The target is a family 4 glycosyltransferase from Muribaculaceae, possibly a single domain of the protein, and the binder is an 84-residue helical miniprotein.

Target sequence: MAVGRLVPEKGLHTLIETAPALREAGLRIVVAGGADHPTAYSAALTRLAAESGVVMTGAVDRSHINALLADAALFVMPSLHEGLPIALLEAMSHSLDVAVSDIESCRLPQLAPADFFPPGDAAALTALILDKTARHARRTYNLADYDWDRIAAAVLDLYHSL

Starting binder sequence: MNAMEKLRELQMELAEALKRGASDEEIKEKAKRFLRYIMEGFRDSASGLANVRKMVRRLAEEPKLRDIFYEAFDEVLEELERQQ

Modelled complex:
Amino acid sequence: MAVGRLVPEKGLHTLIETAPALREAGLRIVVAGGADHPTAYSAALTRLAAESGVVMTGAVDRSHINALLADAALFVMPSLHEGLPIALLEAMSHSLDVAVSDIESCRLPQLAPADFFPPGDAAALTALILDKTARHARRTYNLADYDWDRIAAAVLDLYHSL
Amino acid sequence: MNAMEKLRELQMELAEALKRGASDEEIKEKAKRFLRYIMEGFRDSASGLANVRKMVRRLAEEPKLRDIFYEAFDEVLEELERQQ
């Protein structure tokens, strides 16, 4: 499963390229998200997905995305560029195993080298997906540092210690 | 620097400005840097900005900081809407 806007920096084209090999293994790709404004890229991505048997949900509400994350075998973040990778953190909060582009922003301390693939490398991504889905493993992550109430409290605690 | 190291850097810059009693203008600028990074991350997330709004409400419980944090949030929101 992947989540994001249909823009080039989210790298969803790399994931969709894995579809023929994953279909042979009995795996289905689901992409949640859409385009606010259709572009040539988003249109081409949508056509490729349809041709490859990839499920494109379009924009869906939070409860639908949470249900998809709860049922998924693996979360994929094929991004070429990310700031704060909230979708990855959300997948980790559902105890999902992950396959992540090896970009600096996504090298979170809770992840291991085995979780990453070279950005844009569909063959490496295919191999990583097949390896991880064969294990069917849920994972425990320590996400205490990503608790937004604790983050706000830390700022206020320092302020109050004056 | 990974995404969490960047987040902690921005958090600490804001917290240190608050601790030394920086001007309202400096505090707002640091708050905007911090919120911009977070709000850009939530833009395409399942939760959207609901968690950010909760965080800002908690920070704004401190009366001396209320206007600064709400103004910072509103200004960043305007910036992100112009980029669409």

The site spans the target's C-terminal helix, including W148, V155 and Y159, the neighbouring stretch from G83 to E90, and a basic patch at R5 and K10. All structures and outcomes here come from computation, and none from experiment. Each candidate is compared with the parent sequence, the best design up to that point.

## Candidate 1: I38K

I38K is predicted to diminish binding sharply. In the parent sequence, I38 on the binder's second helix rests against target W148. With lysine there, no reliable bound arrangement emerges, plausibly because a charge is costly to bury beside the indole ring. The edit is dropped.

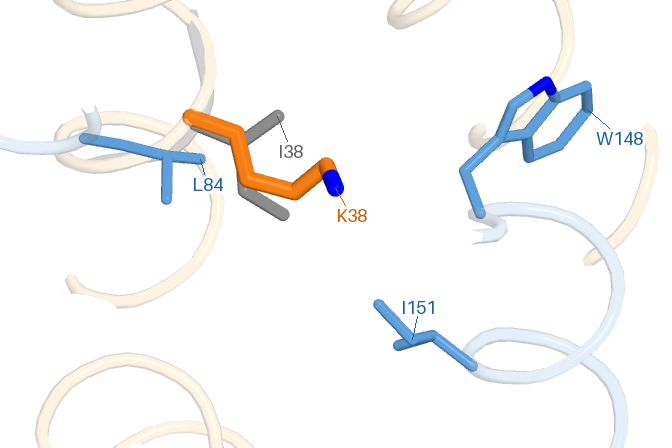
I38K near target L84, W148 and I151, with the old side chain gray, the new one orange and target residues blue. These views use one predicted model apiece and draw its polar contacts as dashes; the text counts only contacts that most of the models share.

## Candidate 2: L7A/A46S

Predicted binding is weaker with L7A/A46S. L7, on the binder's first helix, leans on target W148, whereas alanine only grazes target L84. In the loop after the second helix, S46 keeps alanine's contacts and adds target R62 and a side-chain hydrogen bond to target E90. Lost tryptophan packing may outweigh these gains, but the edits are not separated, and neither is kept.

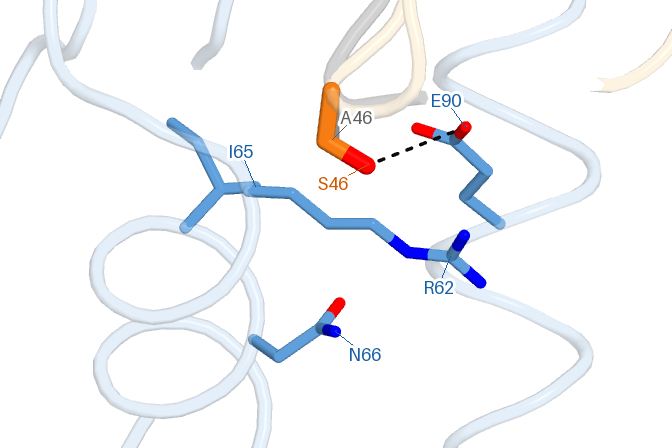
A46S with target R62, I65, N66 and E90.

## Candidate 3: D44E

D44E is predicted to be neutral. Binder D44, on the second helix, already forms salt bridges with target R5 and K10. The longer glutamate preserves them, touches target G4 and hydrogen-bonds to the R5 backbone. Either acid seems to satisfy this basic patch, and D44 stays.

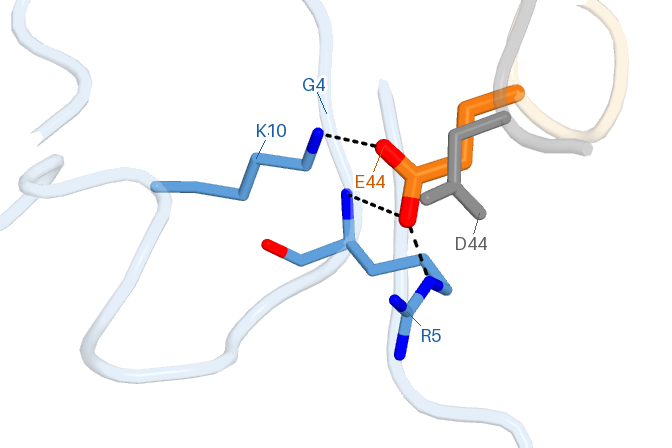
D44E beside target G4, R5 and K10.

## Candidate 4: L18N

The edit L18N is predicted to be harmless. Leucine on the binder's first helix lies against target Y159. Asparagine maintains that contact and hydrogen-bonds to the tyrosine's side chain and backbone, perhaps compensating for the lost hydrophobic surface. The parent sequence is unchanged.

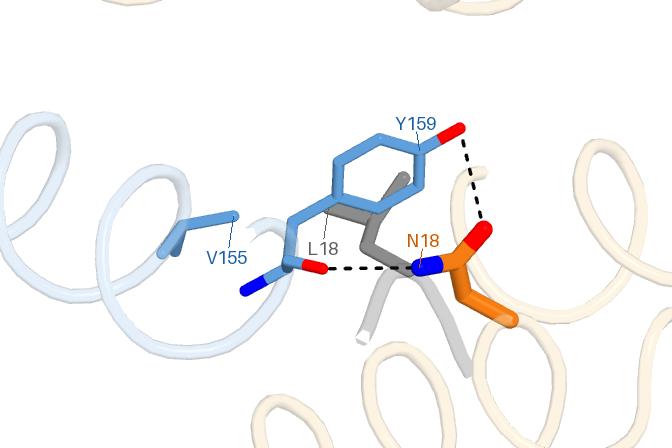
L18N next to target V155 and Y159.

## Candidate 5: M4K/E62Q

Together, M4K/E62Q are predicted to be highly deleterious. Binder M4, early in the first helix, contacts target Y146, while E62, in the loop after the third helix, meets target Y159 and hydrogen-bonds to H160. The variant has no dependable docked structure. A charge at a nonpolar contact could be responsible, as could the loss of the acid, and both edits are discarded.

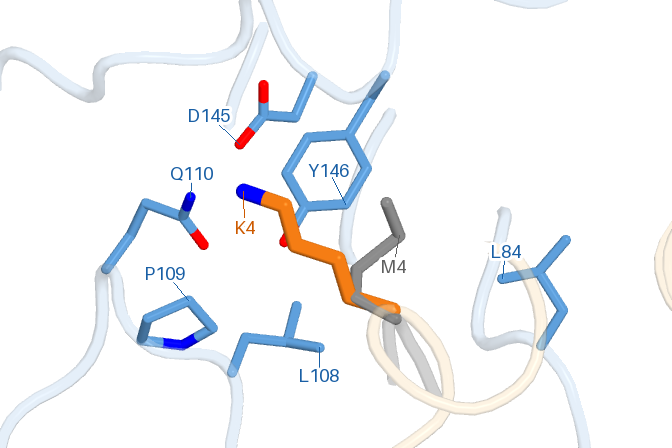
M4K, with the variant laid onto the earlier design's pose, among target L84, P109, D145 and Y146.

## Candidate 6: M4L

M4L is predicted to boost binding. Leucine retains methionine's contact with target Y146 and also reaches P109 and D145, while binder R8 gains a salt bridge to D145. The branched, less flexible side chain probably seats this end of the helix more snugly. L4 enters the parent sequence.

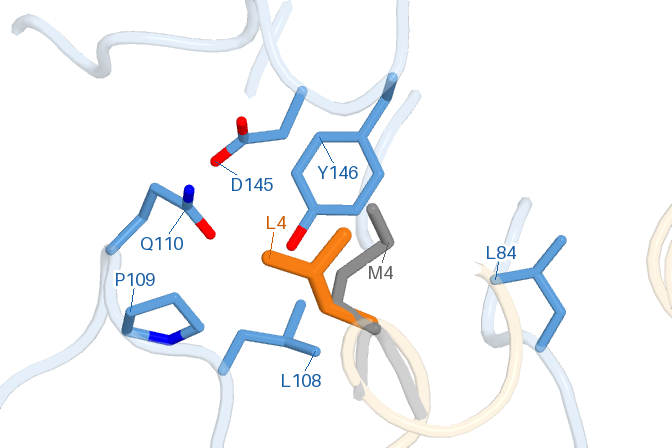
M4L among target L84, P109, D145 and Y146.

## Candidate 7: A46Y/L59F

With A46Y/L59F, predicted binding is stronger. Binder A46 touches target I65 and makes a backbone hydrogen bond to E90. Tyrosine gives up that bond but extends across target V3, G4, R5, G33 and A59 and hydrogen-bonds to the G34 backbone. On the binder's third helix, F59 covers the same target residues as leucine, A152, V155 and L156, with a larger nonpolar surface. Either edit could supply the gain, and both are carried forward.

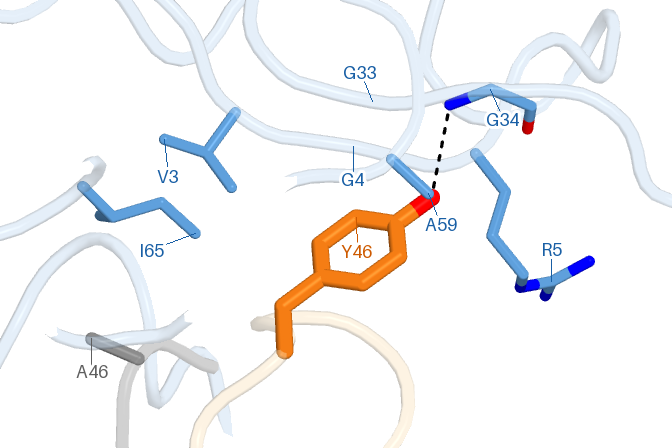
A46Y, with the old binder laid onto the new pose, near target V3, G33, G34, A59 and I65.

## Candidate 8: L65V

L65V is predicted to be very harmful. From the binder's fourth helix, L65 reaches target Y159, but the shorter valine makes no lasting contact with the target. Lost reach is the likely cause, and valine's lower helix propensity may contribute. Leucine is retained.

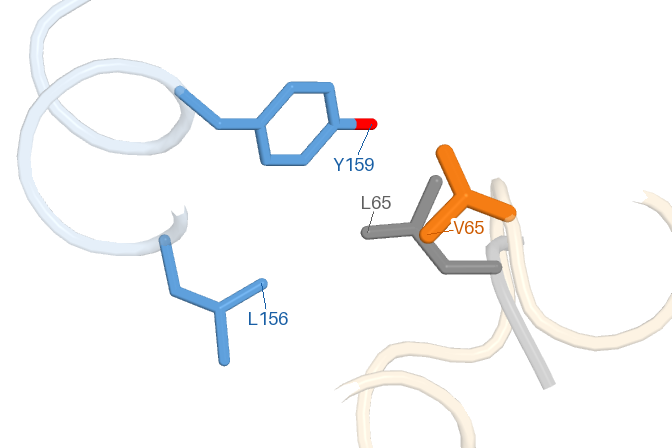
L65V near target L156 and Y159.

## Candidate 9: F42Y

F42Y is predicted to be beneficial. The ring on the binder's second helix still sits against target I86 and W148, and the added hydroxyl allows a hydrogen bond to W148. This polar partner, gained without sacrificing the ring, appears to outweigh losses elsewhere, including binder Q11's hydrogen bond to the target I151 backbone. Y42 joins the parent sequence.

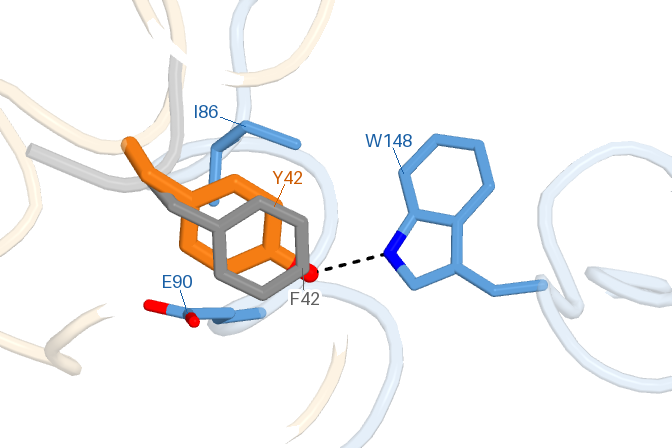
F42Y with target I86, E90 and W148.

## Candidate 10: L18V/M55I

Predicted binding is much weaker for L18V/M55I. Binder V18 still touches target Y159, and I55 on the third helix still touches target W148, so the immediate partners do not explain the loss. Both new residues are β-branched and may fit their helices poorly, and binder Y46 also slips away from target G33, G34 and A59. The blame cannot be divided, and neither edit is adopted.

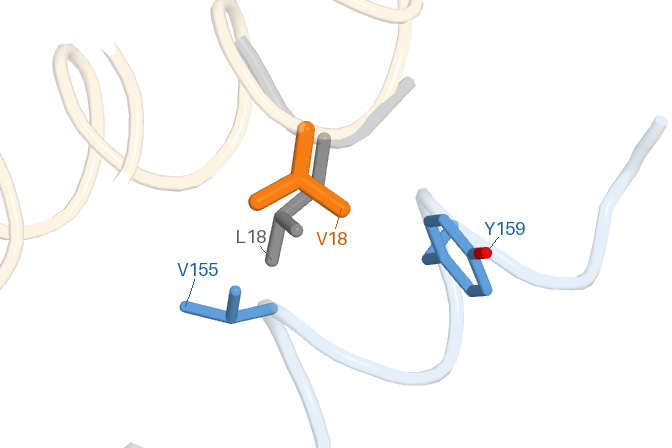
L18V beside target V155 and Y159.

## Candidate 11: Y46G

Y46G leaves predicted binding about the same. Glycine loses the tyrosine's contacts with target V3, G33, G34 and A59, while neighbouring binder S47 picks up a hydrogen bond to target R62. The ring therefore looks dispensable, which suggests that L59F may have supplied the earlier gain. Y46 remains in the parent sequence.

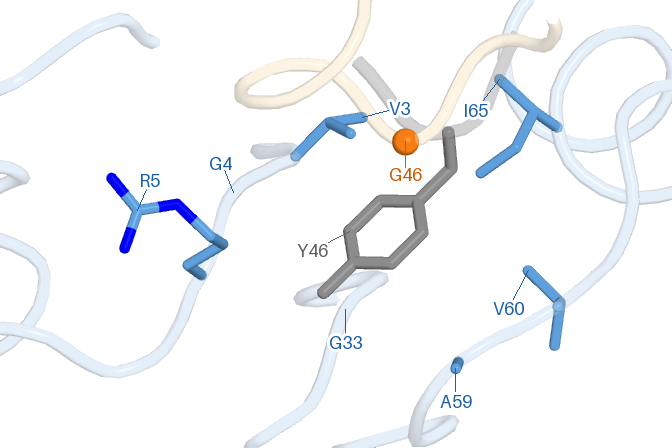
Y46G near target V3, G33, A59 and I65.

## Candidate 12: Y42E

Y42E is predicted to diminish binding severely. Glutamate still touches target I86 and hydrogen-bonds to W148, but it loses the ring's packing against the tryptophan and brings a negative charge close to target E90. A hydrogen bond alone is apparently insufficient here, and the edit is rejected.

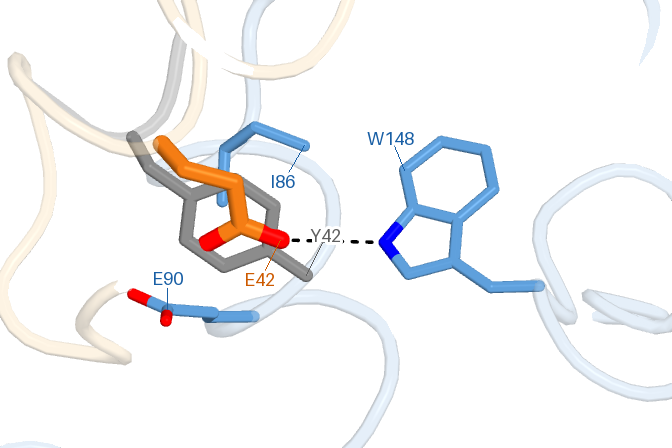
Y42E with target I86, E90 and W148.

## Candidate 13: K64H

K64H is predicted to make little difference. At this position on the binder's fourth helix, lysine and histidine alike only brush target Y159, so there is presumably little to gain or lose. K64 stays.

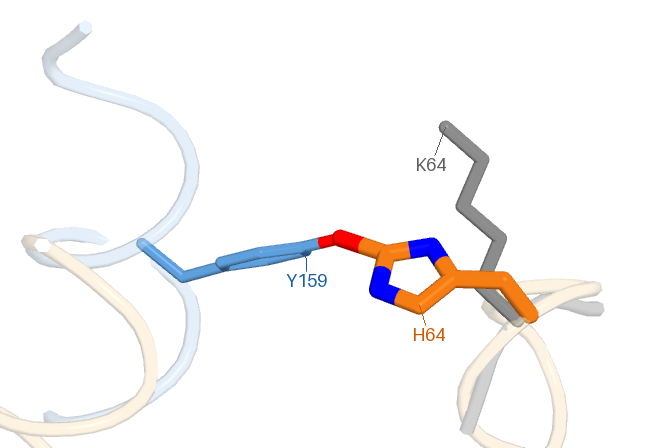
K64H near target Y159.

## Candidate 14: A3P

A3P is predicted to be harmful. At the start of the binder's first helix, A3 nestles against target L84 and P85 and forms a backbone hydrogen bond with S105. Proline touches target P85, S105 and L108, but it has no amide hydrogen to donate and that bond disappears. Binder N2 also lets go of target R107, suggesting a displaced N-terminus. Alanine is kept.

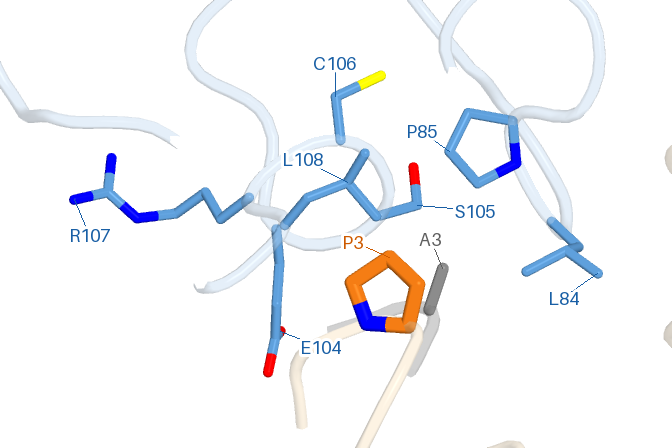
A3P among target L84, P85, S105, R107 and L108.

## Candidate 15: Y42L

For Y42L, predicted binding is far weaker. Leucine keeps the contact with target I86 but loses both the packing and the hydrogen bond with W148. Since it introduces no charge, the result suggests that the position needs an aromatic ring's size and shape as well as hydrophobicity. Tyrosine stays.

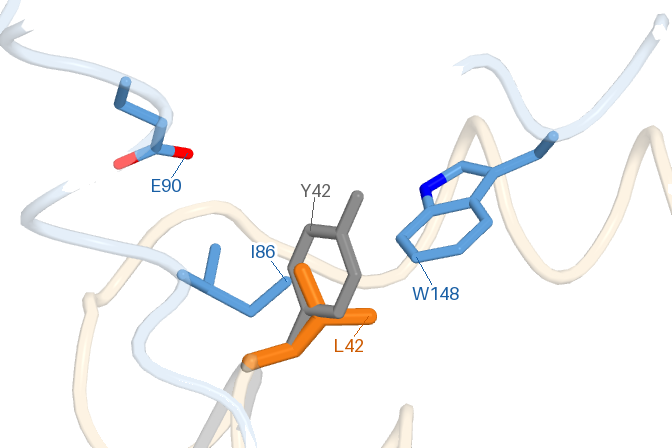
Y42L with target I86, E90 and W148.

## Candidate 16: Y46F

Y46F is predicted to be neutral. Without the hydroxyl, the hydrogen bond to target G34 goes, and the ring moves from G33 and A59 toward target M1, I65, L69 and F75. The binder's backbone also regains its hydrogen bond to target E90. This loop seems to have several comparable ways of settling, and the parent sequence stands.

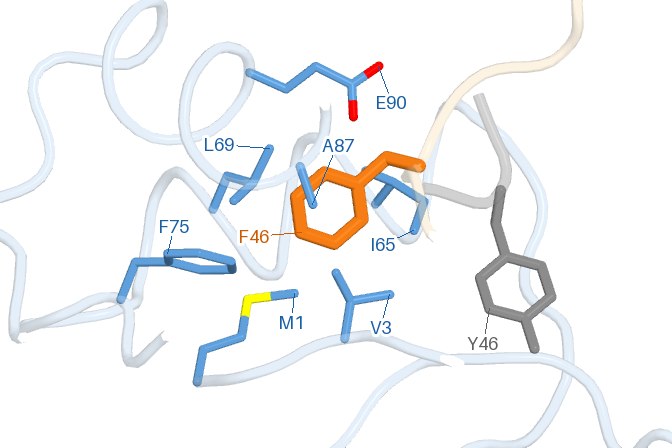
Y46F among target M1, V3, I65, L69, F75 and E90.

## Candidate 17: L18Y

L18Y is predicted to be strongly deleterious. Tyrosine contacts target Y159 just as leucine does, but farther away binder R58 loses its salt bridge and hydrogen bond to target D149. The bulky ring may shift the helices, although the local contacts do not establish this. The edit is not kept.

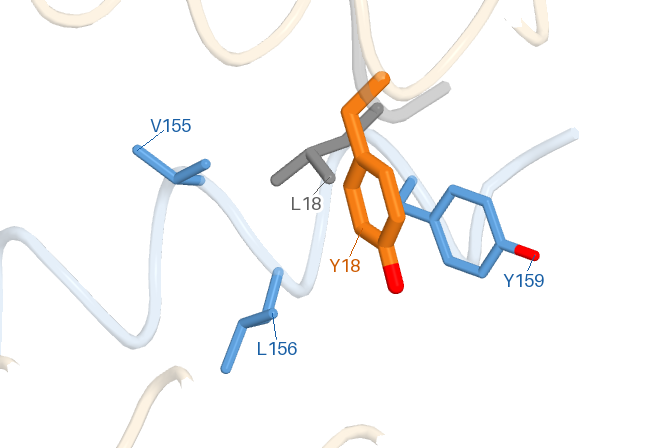
L18Y beside target V155, L156 and Y159.

## Candidate 18: N2I/Y46S

N2I/Y46S is predicted to diminish binding greatly. Binder N2 lies against target S105 and R107 and hydrogen-bonds to the R107 backbone. Isoleucine cannot make that side-chain bond and only skims the target, and binder A3's bond to S105 goes too. S46 exchanges the tyrosine's contacts for target I65 and hydrogen bonds to E90. The tolerance of glycine at 46 points toward N2I as the cause, but neither edit is tested alone. Both are dropped.

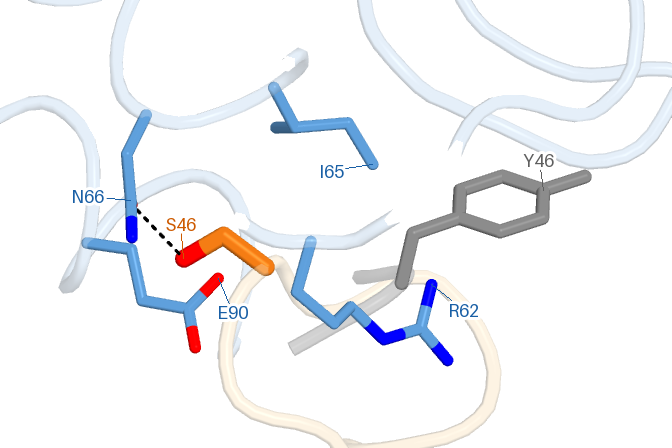
Y46S, with the old binder laid onto the new pose, near target R62, I65, N66 and E90.

## What the target wants

The best design carries M4L/F42Y/A46Y/L59F. Its predicted binding is much stronger than that of the starting binder, and its interface is modelled with confidence.

Final binder sequence: MNALEKLRELQMELAEALKRGASDEEIKEKAKRFLRYIMEGYRDSYSGLANVRKMVRRFAEEPKLRDIFYEAFDEVLEELERQQ

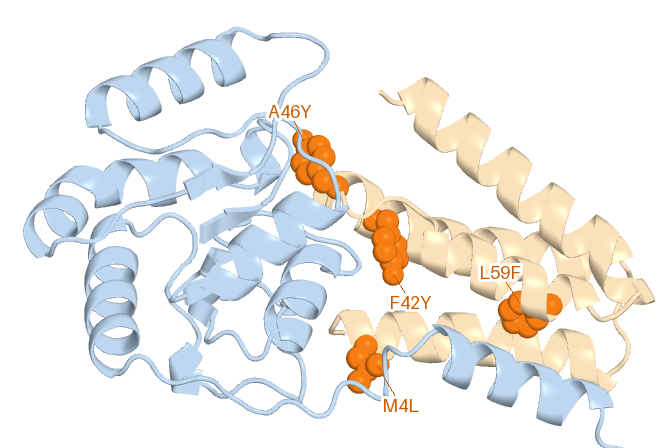
The final complex, with the target pale blue, the binder pale orange and side chains that differ from the start as orange spheres.

The predictions favor a largely nonpolar surface around target W148, built from binder L7, I38, Y42 and M55. Position 42 does best with an aromatic ring that can also hydrogen-bond, and poorly with leucine or glutamate, while lysine should be avoided at 38. Farther along the target helix, the favored design has F59 over A152, V155 and L156, and leucine at 65 to reach Y159, where valine falls short. Binder position 18 accepts leucine or the similarly sized asparagine, but not tyrosine.

At the binder's N-terminus, the predictions favor leucine at 4 against target P109 and Y146, with N2 and A3 preserving hydrogen bonds to the target backbone at R107 and S105. Proline at 3 is best avoided. Either acid at binder 44 suits target R5 and K10, and positions 46 and 64 tolerate some variety, although serine at 46 appears only in unfavorable pairs. Overall, the predictions favor side chains that fit closely around the target's aromatic residues, with hydrogen bonds added where they leave that packing intact.